Designing a nanobody against a DUF1971 protein

The target is a DUF1971 domain-containing protein from Sneathiella, and the sequence shown may be one domain of it. The binding site spans several strands, a short helical stretch and neighboring loops.

Target sequence: MADPFQNLTKYSETPVFTEKSVPKSLQAAHSTKPGVWGKLCVLTGGLEFVLEAPVPVATFIQSGNHAVIEPTVRHHVQVTQPVTFKVEFYRG

Starting nanobody: QVQLVESGGGLVQPGGRLRLSCAASGFTFEPSIMQWYRQSPGTERELVAAIDVHFDTTDYGDSVKGRFTISRDNAKTTVYLEMNSLKPEDTATYYCSAFSLLDQYWGRGTQVTVSS

Folding the sequences together gives this model.
Amino acid sequence: MADPFQNLTKYSETPVFTEKSVPKSLQAAHSTKPGVWGKLCVLTGGLEFVLEAPVPVATFIQSGNHAVIEPTVRHHVQVTQPVTFKVEFYRG
Amino acid sequence: QVQLVESGGGLVQPGGRLRLSCAASGFTFEPSIMQWYRQSPGTERELVAAIDVHFDTTDYGDSVKGRFTISRDNAKTTVYLEMNSLKPEDTATYYCSAFSLLDQYWGRGTQVTVSS
């Protein structure tokens, strides 16, 4: 229903990462800058998207699906199987 | 035209320091990731350091972690590599690289030689 990207403009994206090329820093807690939204798009395979909270919440994201990265929200990915993915960046 | 121009290389003694600069221009879309690679003769290029401008994260090769620091001037598209505690095995041609959308761009390189 509510598409957080509907009123935002895509302005950048990462290269496509694989299980071998994903930066170590993305597999530890990190966040986007204020005002920067991320759309983590899984192209093949899958990965776990983990929101950092008092209790971490993990969601497995399969190909054709995405995770929403809200500005400044701390998260990481866990990559335990073959995957290709990218992050698209949006702002208002 | 996209251009990446490295500078700051040179000859330095072991234990010394250098600061490399990479001036980027001509990009239609802001680079998402800017990187330093290095290559010694007879080897493949290896990643030295990377900075992701949206996550504000850095990544380092194991052999340089703790000694090298990548940074970026947000007012200009210039990336830096501060190299401390240099060792002879750091001798290489250092290349700046940037990703803009799906394309990867390379500079021509700057030589760093660490020798007594």
């Amino acid at each position: 229903m509510a598409d957080p990207f509907q009123n935002l403009t895509k302005y950048s994206e990462t290269p496509v990462f694989t299980e071998k090329s994903v930066p170590k820093s993305l597999q530890a807690a990190h966040s986007t800058k204020p005002g920067v939204w991320g759309k983590l798009c899984v192209l093949t395979g899958g990965l776990e998207f983990v929101l950092e909270a008092p209790v971490p919440v993990a969601t497995f994201i399969q190909s054709g699906n995405h995770a929403v990265i809200e500005p400044t929200v701390r998260h990481h990915v866990q990559v335990t199987q073959p995957v290709t993915f990218k992050v698209e960046f949006y702002r208002g | 035209q996209v251009q990446l121009v490295e500078s700051g290389g040179g000859l330095v003694q072991p234990g010394g320091r250098l600061r490399l600069s990479c001036a980027a221009s001509g990009f239609t879309f802001e680079p998402s990731i800017m990187q330093w690679y290095r290559q010694s003769p007879g080897t493949e290029r290896e990643l030295v350091a990377a900075i992701d401008v949206h996550f504000d994260t850095t990544d380092y090769g194991d052999s340089v972690k703790g000694r090298f620091t990548i940074s970026r001037d947000n007012a200009k598209t210039t990336v830096y590599l501060e190299m401390n505690s240099l060792k002879p095995e750091d001798t290489a041609t250092y290349y700046c690289s940037a990703f803009s959308l799906l394309d990867q761009y390379w500079g021509r390189g700057t030589q760093v030689t660490v020798s007594s």

All structures and binding changes here are computed, not measured in the lab. Residues are numbered sequentially along each chain, not by an antibody scheme.

At the start, the binder's CDR1 loop lies along target E13, P15 and F17, while CDR3 touches target P15. CDR2 reaches from the target's P23 to S25 segment across to K33 and a largely hydrophobic patch that includes L26, I69, V87 and F89. Each candidate is made from the best design so far, called the baseline, and compared with it.

1. What happens with V53I+F99Y, a pair of conservative edits in CDR2 and CDR3? Predicted affinity increases. Binder I53 keeps the backbone hydrogen bond to target K33, and Y99 rests on target P15 as the phenylalanine does. The gains lie elsewhere, with binder H54 now against target S12 and binder L101 against target E13. The loops may be settling more snugly, though neither edit can be credited alone. Both enter the baseline.

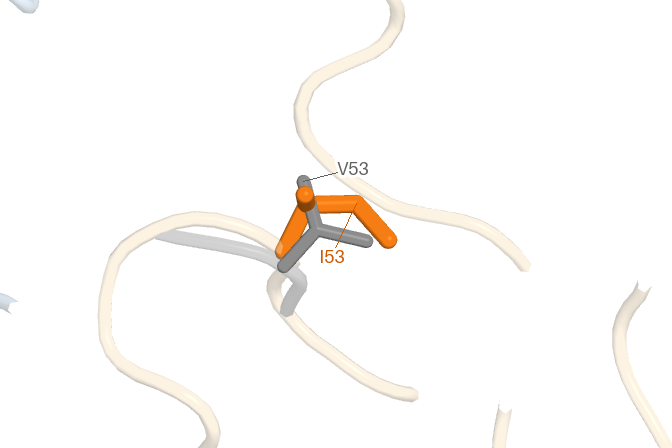
V53I is shown with the old side chain gray and the new one orange; target residues, blue in close-ups, are too distant to appear here. Here and below, any dashes link polar atoms that lie close in one sampled model; only those that persist from model to model count as bonds in the text.

2. Does it matter if Y99D replaces that CDR3 ring with a small acid? Predicted affinity is essentially unchanged. The aspartate still touches target P15. Binder S32 gains a hydrogen bond to the backbone of target T14, while binder L101 loses contact with target E13. An aromatic ring therefore seems dispensable here, but the baseline keeps Y99.

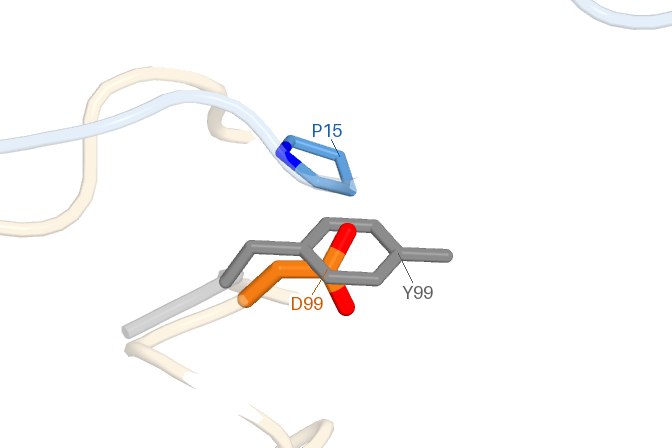
Y99D is shown beside target P15.

3. How does the binder fare with S32T+L101Y, in CDR1 and CDR3? The modelled interaction gets weaker. T32 keeps the serine's hydrogen bond to the backbone of target E13 and touches more of the target, including S12 and F89. However, Y101 loses the leucine's contact with target E13, and binder F29 leaves target Y11 and S12. Added bulk at either position may displace its neighbors, and neither edit is kept.

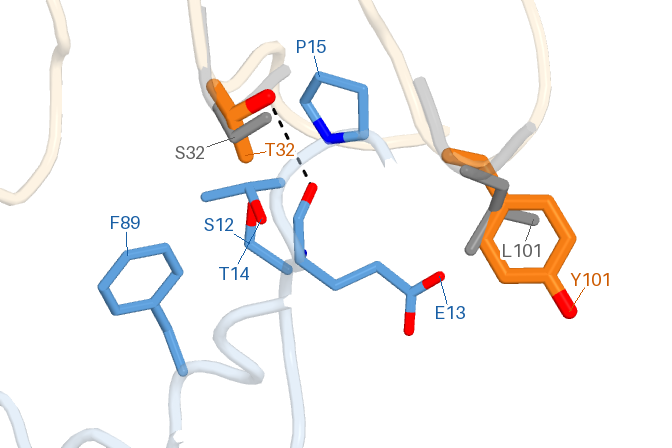
S32T+L101Y appears with target S12, E13, T14, P15 and F89.

4. What if I53W+D59W puts two tryptophans into CDR2? The pair is predicted to destabilize the complex severely. In the baseline, binder I53 bonds through its backbone to target K33, and D59 hydrogen-bonds to the backbone of target K24 and S25 and to the S25 hydroxyl. Tryptophan cannot accept hydrogen bonds as a carboxylate does. That is a plausible cause, but the candidate has no reliable pose to inspect, and the baseline stays.

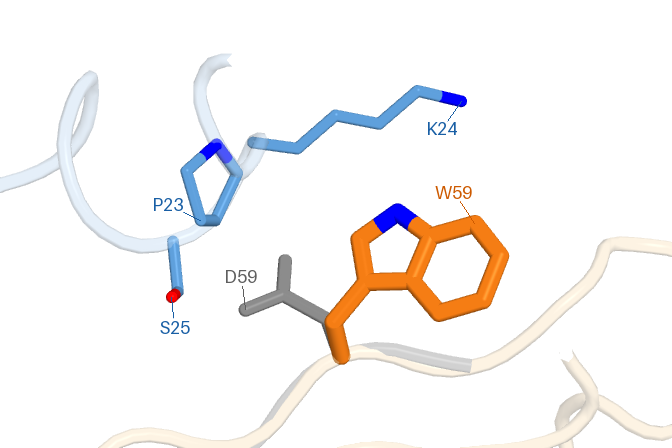
D59W, laid onto the earlier design's pose, is shown with target P23, K24 and S25.

5. And F55L+D59E, which preserves a hydrophobe and an acid in CDR2? Predicted affinity decreases sharply, and the binder cannot be placed with confidence. The baseline's F55 nestles among target L26, H30, T32, I69, V87 and F89, a pocket that leucine may underfill. Glutamate may likewise overshoot the bonds that D59 makes to target K24 and S25. Either could be responsible, and both are dropped.

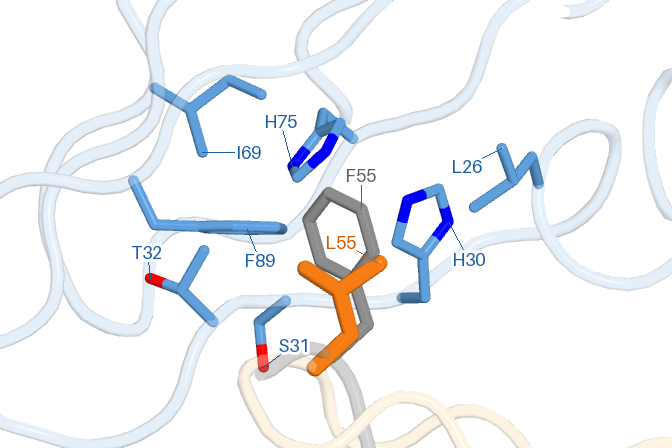
F55L is shown among target L26, H30, S31, T32, I69, H75 and F89.

6. What does D56I do by itself in CDR2? It is computed to be strongly unfavorable. Isoleucine lies against target K33 just as aspartate does, and the only contact lost is between binder F29 and target S12. These contacts do not explain so large an effect, although a branched hydrophobe might suit the loop's shape or exposure poorly. D56 stays.

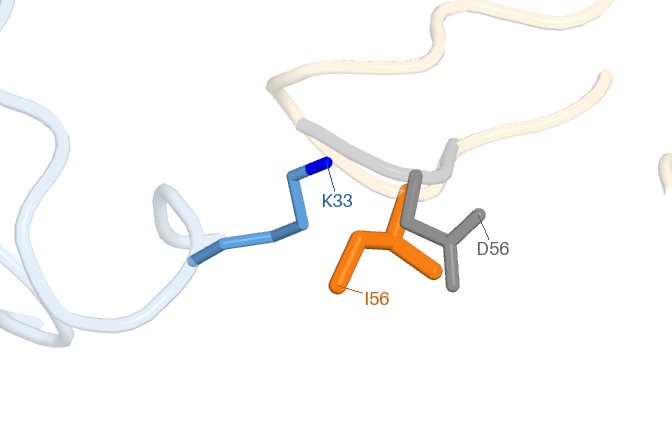
D56I appears next to target K33.

7. Suppose S32G+F55L trims a side chain in both CDR1 and CDR2: what follows? The modelled interaction gets much weaker, with no dependable pose. Glycine lacks the hydroxyl that binder S32 offers to the backbone of target E13, and leucine removes the ring from the pocket around target L26 and F89. F55L recurs from candidate 5, which raises suspicion without isolating it. The baseline is unchanged.

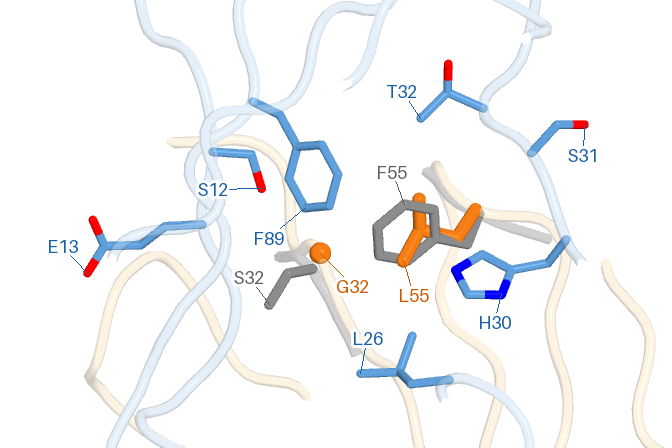
S32G+F55L is drawn with target S12, E13, L26, H30, S31, T32 and F89.

8. What comes of making adjacent CDR2 residues hydrophobic with T58L+D59M? This is expected to reduce affinity greatly. The baseline's T58 only grazes target S25, whereas D59 hydrogen-bonds to target K24 and S25. Losing the carboxylate seems the likelier cause, since such groups suit the exposed backbone amides at the start of a helix. The candidate's placement is too uncertain to confirm this, and it is set aside.

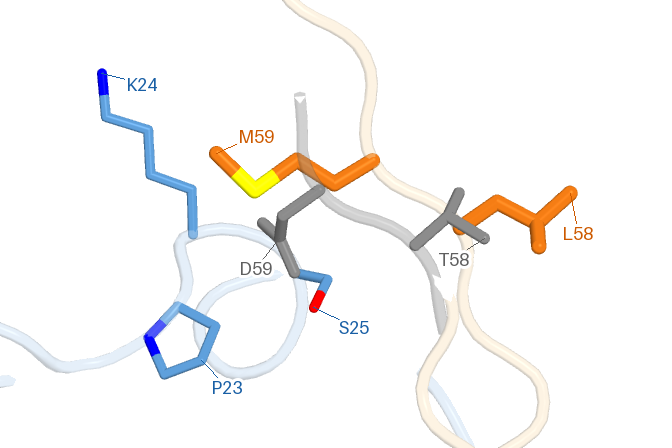
T58L+D59M is shown near target P23, K24 and S25.

9. How about D52F, which exchanges a CDR2 acid for an aromatic ring? Predicted affinity increases greatly. The aspartate only brushes target T14 and F89, while the phenylalanine sits against target P23. Binder D56 trades its contact with target K33 for hydrogen bonds to the backbone and side chain of target S31, although binder T57 loses a bond to target S25. The benefit may come from replacing a poorly paired charge with nonpolar surface and reseating the loop. F52 joins the baseline.

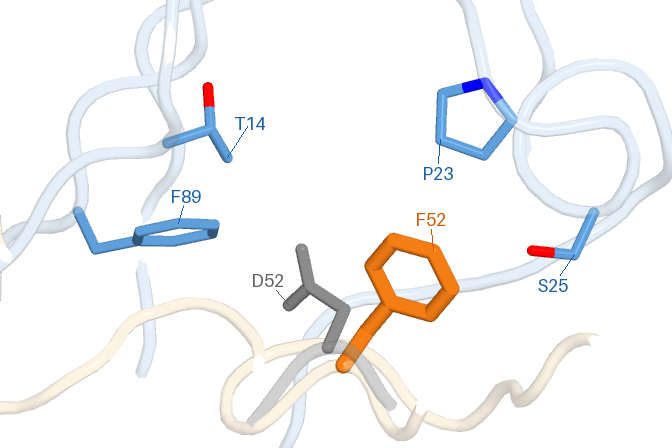
D52F appears with target T14, P23, S25 and F89.

10. What if H54S+F55Q swaps two CDR2 rings for polar side chains? The change is computed to be highly unfavorable. In the baseline, H54 hydrogen-bonds to target Y11, S12 and the K33 backbone and leans on target F89, while F55 fills the adjoining pocket. Neither replacement holds a lasting contact with the target. Together these rings appear to anchor the loop, and both are retained.

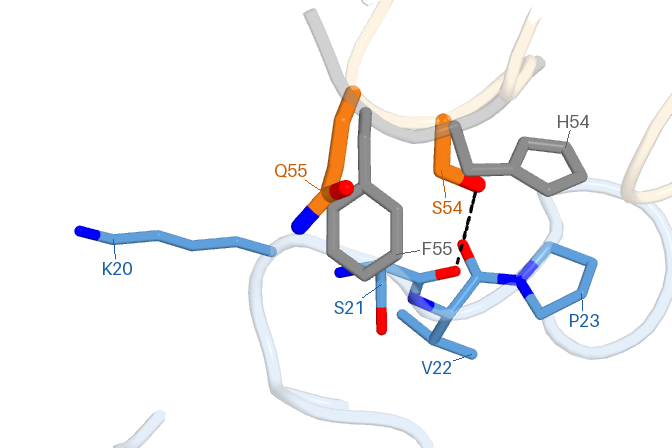
H54S+F55Q is shown with target K20, S21, V22 and P23, with the old binder laid onto the new pose.

11. Turning to CDR1, what is the effect of E30Y+P31Q? The modelled interaction becomes far weaker. Binder E30 forms a salt bridge with target R91 and backbone hydrogen bonds with target Y11 and S12, none of which Y30 maintains. Q31 reaches target Y11, whereas the proline only skims target S12. The pose also shifts, pulling binder S32 off target E13 and T14. New contacts, such as binder F52 with target F17, apparently cannot compensate, and the edits are discarded.

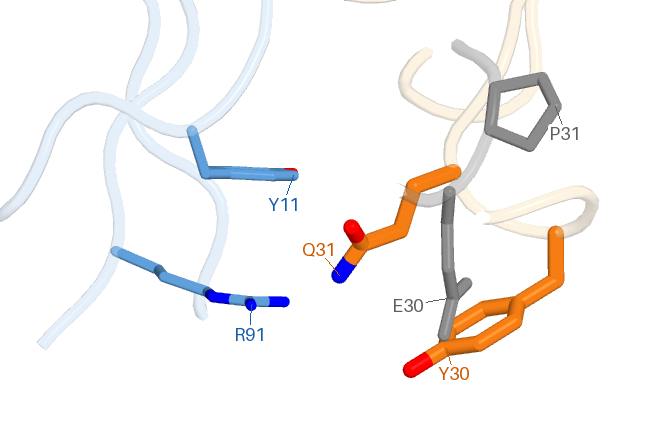
E30Y+P31Q is shown with target Y11 and R91, with the old binder laid onto the new pose.

12. Where does F29L+T57L lead, with a leucine in each of CDR1 and CDR2? Predicted affinity decreases steeply. L29 still touches target Y11, and L57 still touches target S25 and H30, but binder D59 loses its hydrogen bonds to target S25. A larger residue at position 57 may crowd that arrangement, though the lost ring at position 29 could also matter. Neither edit is carried forward.

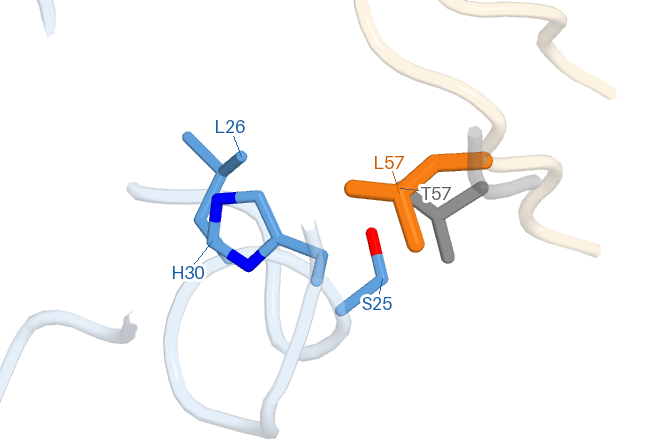
T57L is drawn beside target S25, L26 and H30.

13. What about T57D alone, an acid at the same CDR2 position? It is predicted to destabilize the complex greatly. Aspartate keeps the threonine's contacts with target S25 and H30 and even adds a hydrogen bond to S25, so the contacts do not account for the result. One possibility is the cost of partly burying another negative charge near binder D56 and D59. The baseline stands.

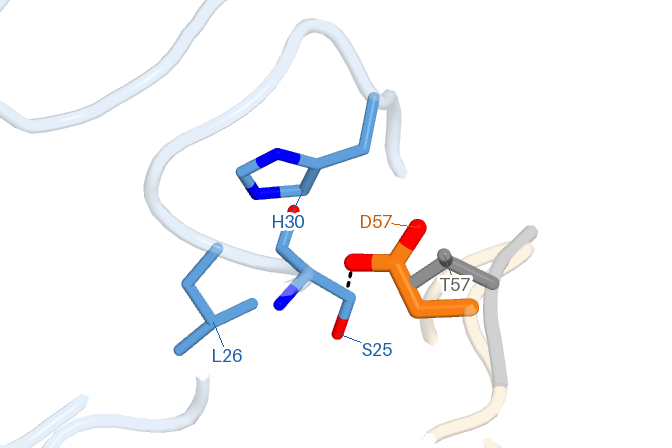
T57D is shown with target S25, L26 and H30.

14. How does CDR2 respond to I53R+T57N? The pair is expected to reduce affinity drastically, and no trustworthy pose emerges. The baseline's I53 bonds to target K33 through its backbone, and arginine might bring an unwelcome positive charge near that lysine. Asparagine would put a larger polar group where binder T57 meets target S25 and H30. The effects cannot be separated, and both edits are left behind.

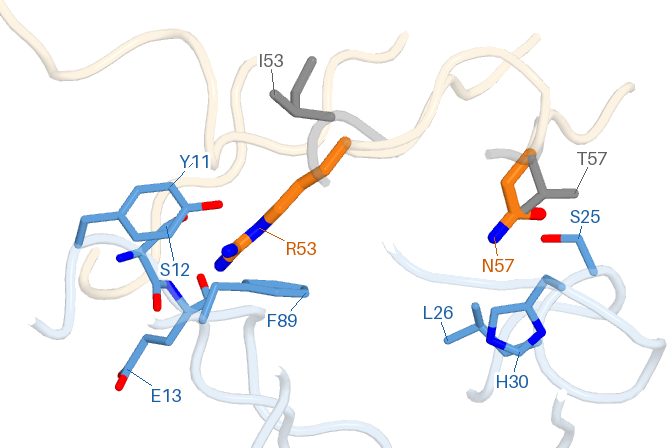
I53R+T57N, laid onto the earlier design's pose, appears with target Y11, S12, E13, S25, L26, H30 and F89.

15. What happens when I33V+F55V places valines in CDR1 and CDR2? The modelled interaction weakens greatly. V33 loses the isoleucine's hold on target P15 and F17. V55 still reaches target H30 and F89, but no longer L26, T32 or V87. Hydrophobic character alone seems insufficient when side chains are too short to meet the surface, though each edit's share is unknown. I33 and F55 remain.

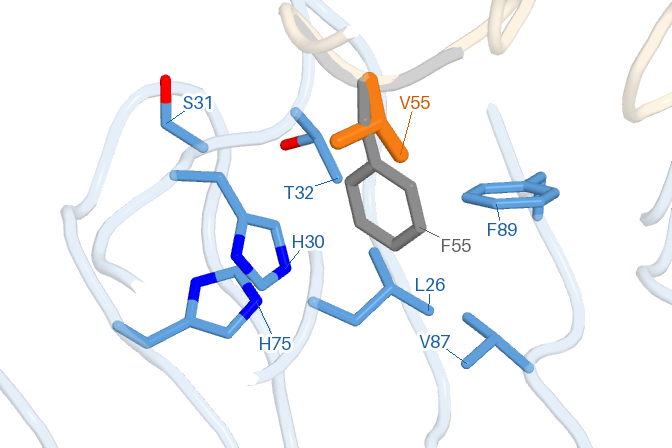
F55V is shown among target L26, H30, S31, T32, H75, V87 and F89.

16. Does adding rings to CDR1 and CDR2 through E30H+I53W change the picture? It is computed to be very unfavorable. H30 of the binder keeps a backbone bond to target S12 but loses the glutamate's links to target Y11 and R91, and W53 scarcely reaches target K33. Binder D62 also loses its salt bridge with target K24. These polar losses probably outweigh the new contacts of binder F52 with target F17 and L26. The baseline holds.

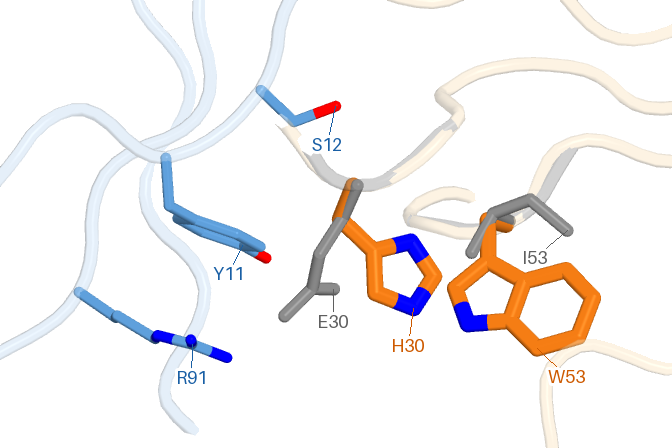
E30H+I53W appears with target Y11, S12 and R91.

17. What results from T57A+L102S, which shortens side chains in CDR2 and CDR3? The pair is predicted to stabilize the complex. A57 only grazes target S25 and H30, where threonine sits closely, and S102 gives up the leucine's faint touch on target E13. Binder F52 now extends onto target F17 and L26, although binder D56 loses some contact with target S31. Alanine may leave room for the ring to settle, but the serine could contribute too. Both edits enter the baseline.

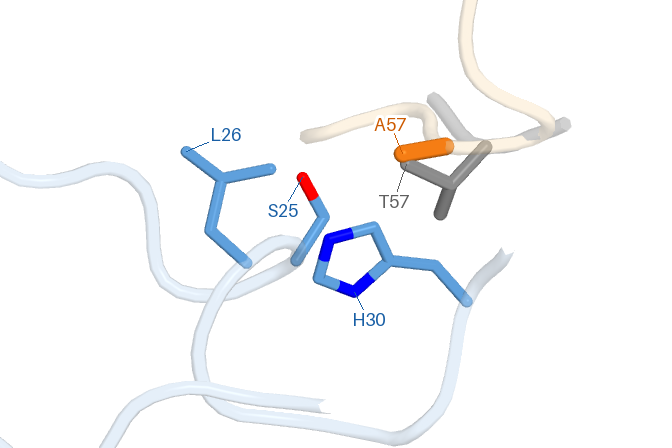
T57A is drawn beside target S25, L26 and H30.

18. What does D59W+L101N do, in CDR2 and CDR3? Predicted affinity decreases by a large margin. N101 preserves the leucine's contact with target E13, whereas W59 has no stable contact in place of the aspartate's grip on target P23, K24 and S25. This points toward position 59, in line with the other candidates that replace D59, although each carries a second edit. Neither edit is adopted.

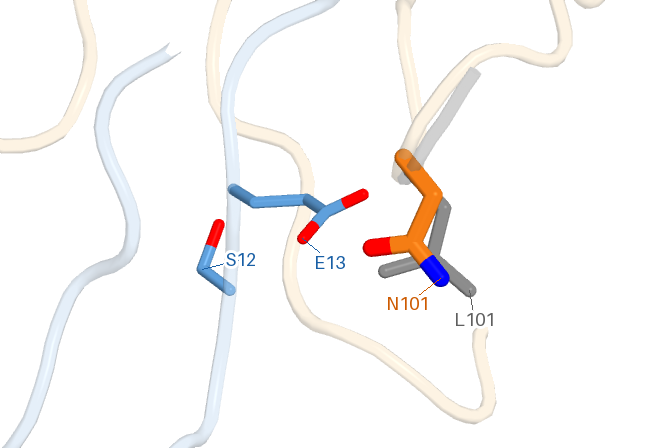
L101N is shown with target S12 and E13.

The best design overall is candidate 17, which carries D52F+V53I+T57A+F99Y+L102S. Its predicted affinity is far higher than that of the start, and its interface is modelled with confidence.

Final nanobody: QVQLVESGGGLVQPGGRLRLSCAASGFTFEPSIMQWYRQSPGTERELVAAIFIHFDATDYGDSVKGRFTISRDNAKTTVYLEMNSLKPEDTATYYCSAYSLSDQYWGRGTQVTVSS

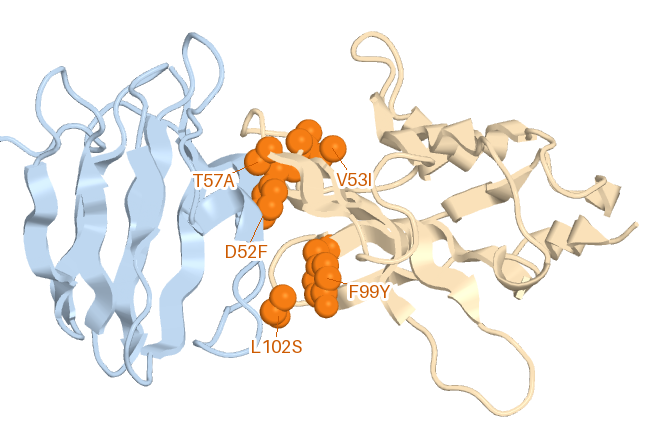
The whole final complex is shown with the target pale blue, the binder pale orange and the side chains that differ from the start as orange spheres.

So what does this target want from a binder? The predictions favor an interface centered on the rings of CDR2: F52 against target F17, P23 and L26, H54 against target Y11, S12 and F89, and F55 in the pocket lined by target L26, I69, V87 and F89. They favor aspartates alongside, with D56 bonding to target S31 and R74, and D59 to target K24 and S25. Position 57 appears best small and uncharged. In CDR1, the favored pattern is an acid at 30 for target R91, a small hydroxyl side chain at 32 for the target E13 backbone, and a hydrophobe at 33 long enough to reach target P15 and F17. Position 99 in CDR3 seems more forgiving.

The predictions argue against shrinking binder F55, replacing D59 even with glutamate, putting isoleucine at 56, placing aspartate at 52 or 57, or installing tryptophan or arginine at 53. The lessons at 52 and 56, and the one on aspartate at 57, rest on single edits. The other warnings come from paired edits and are less certain.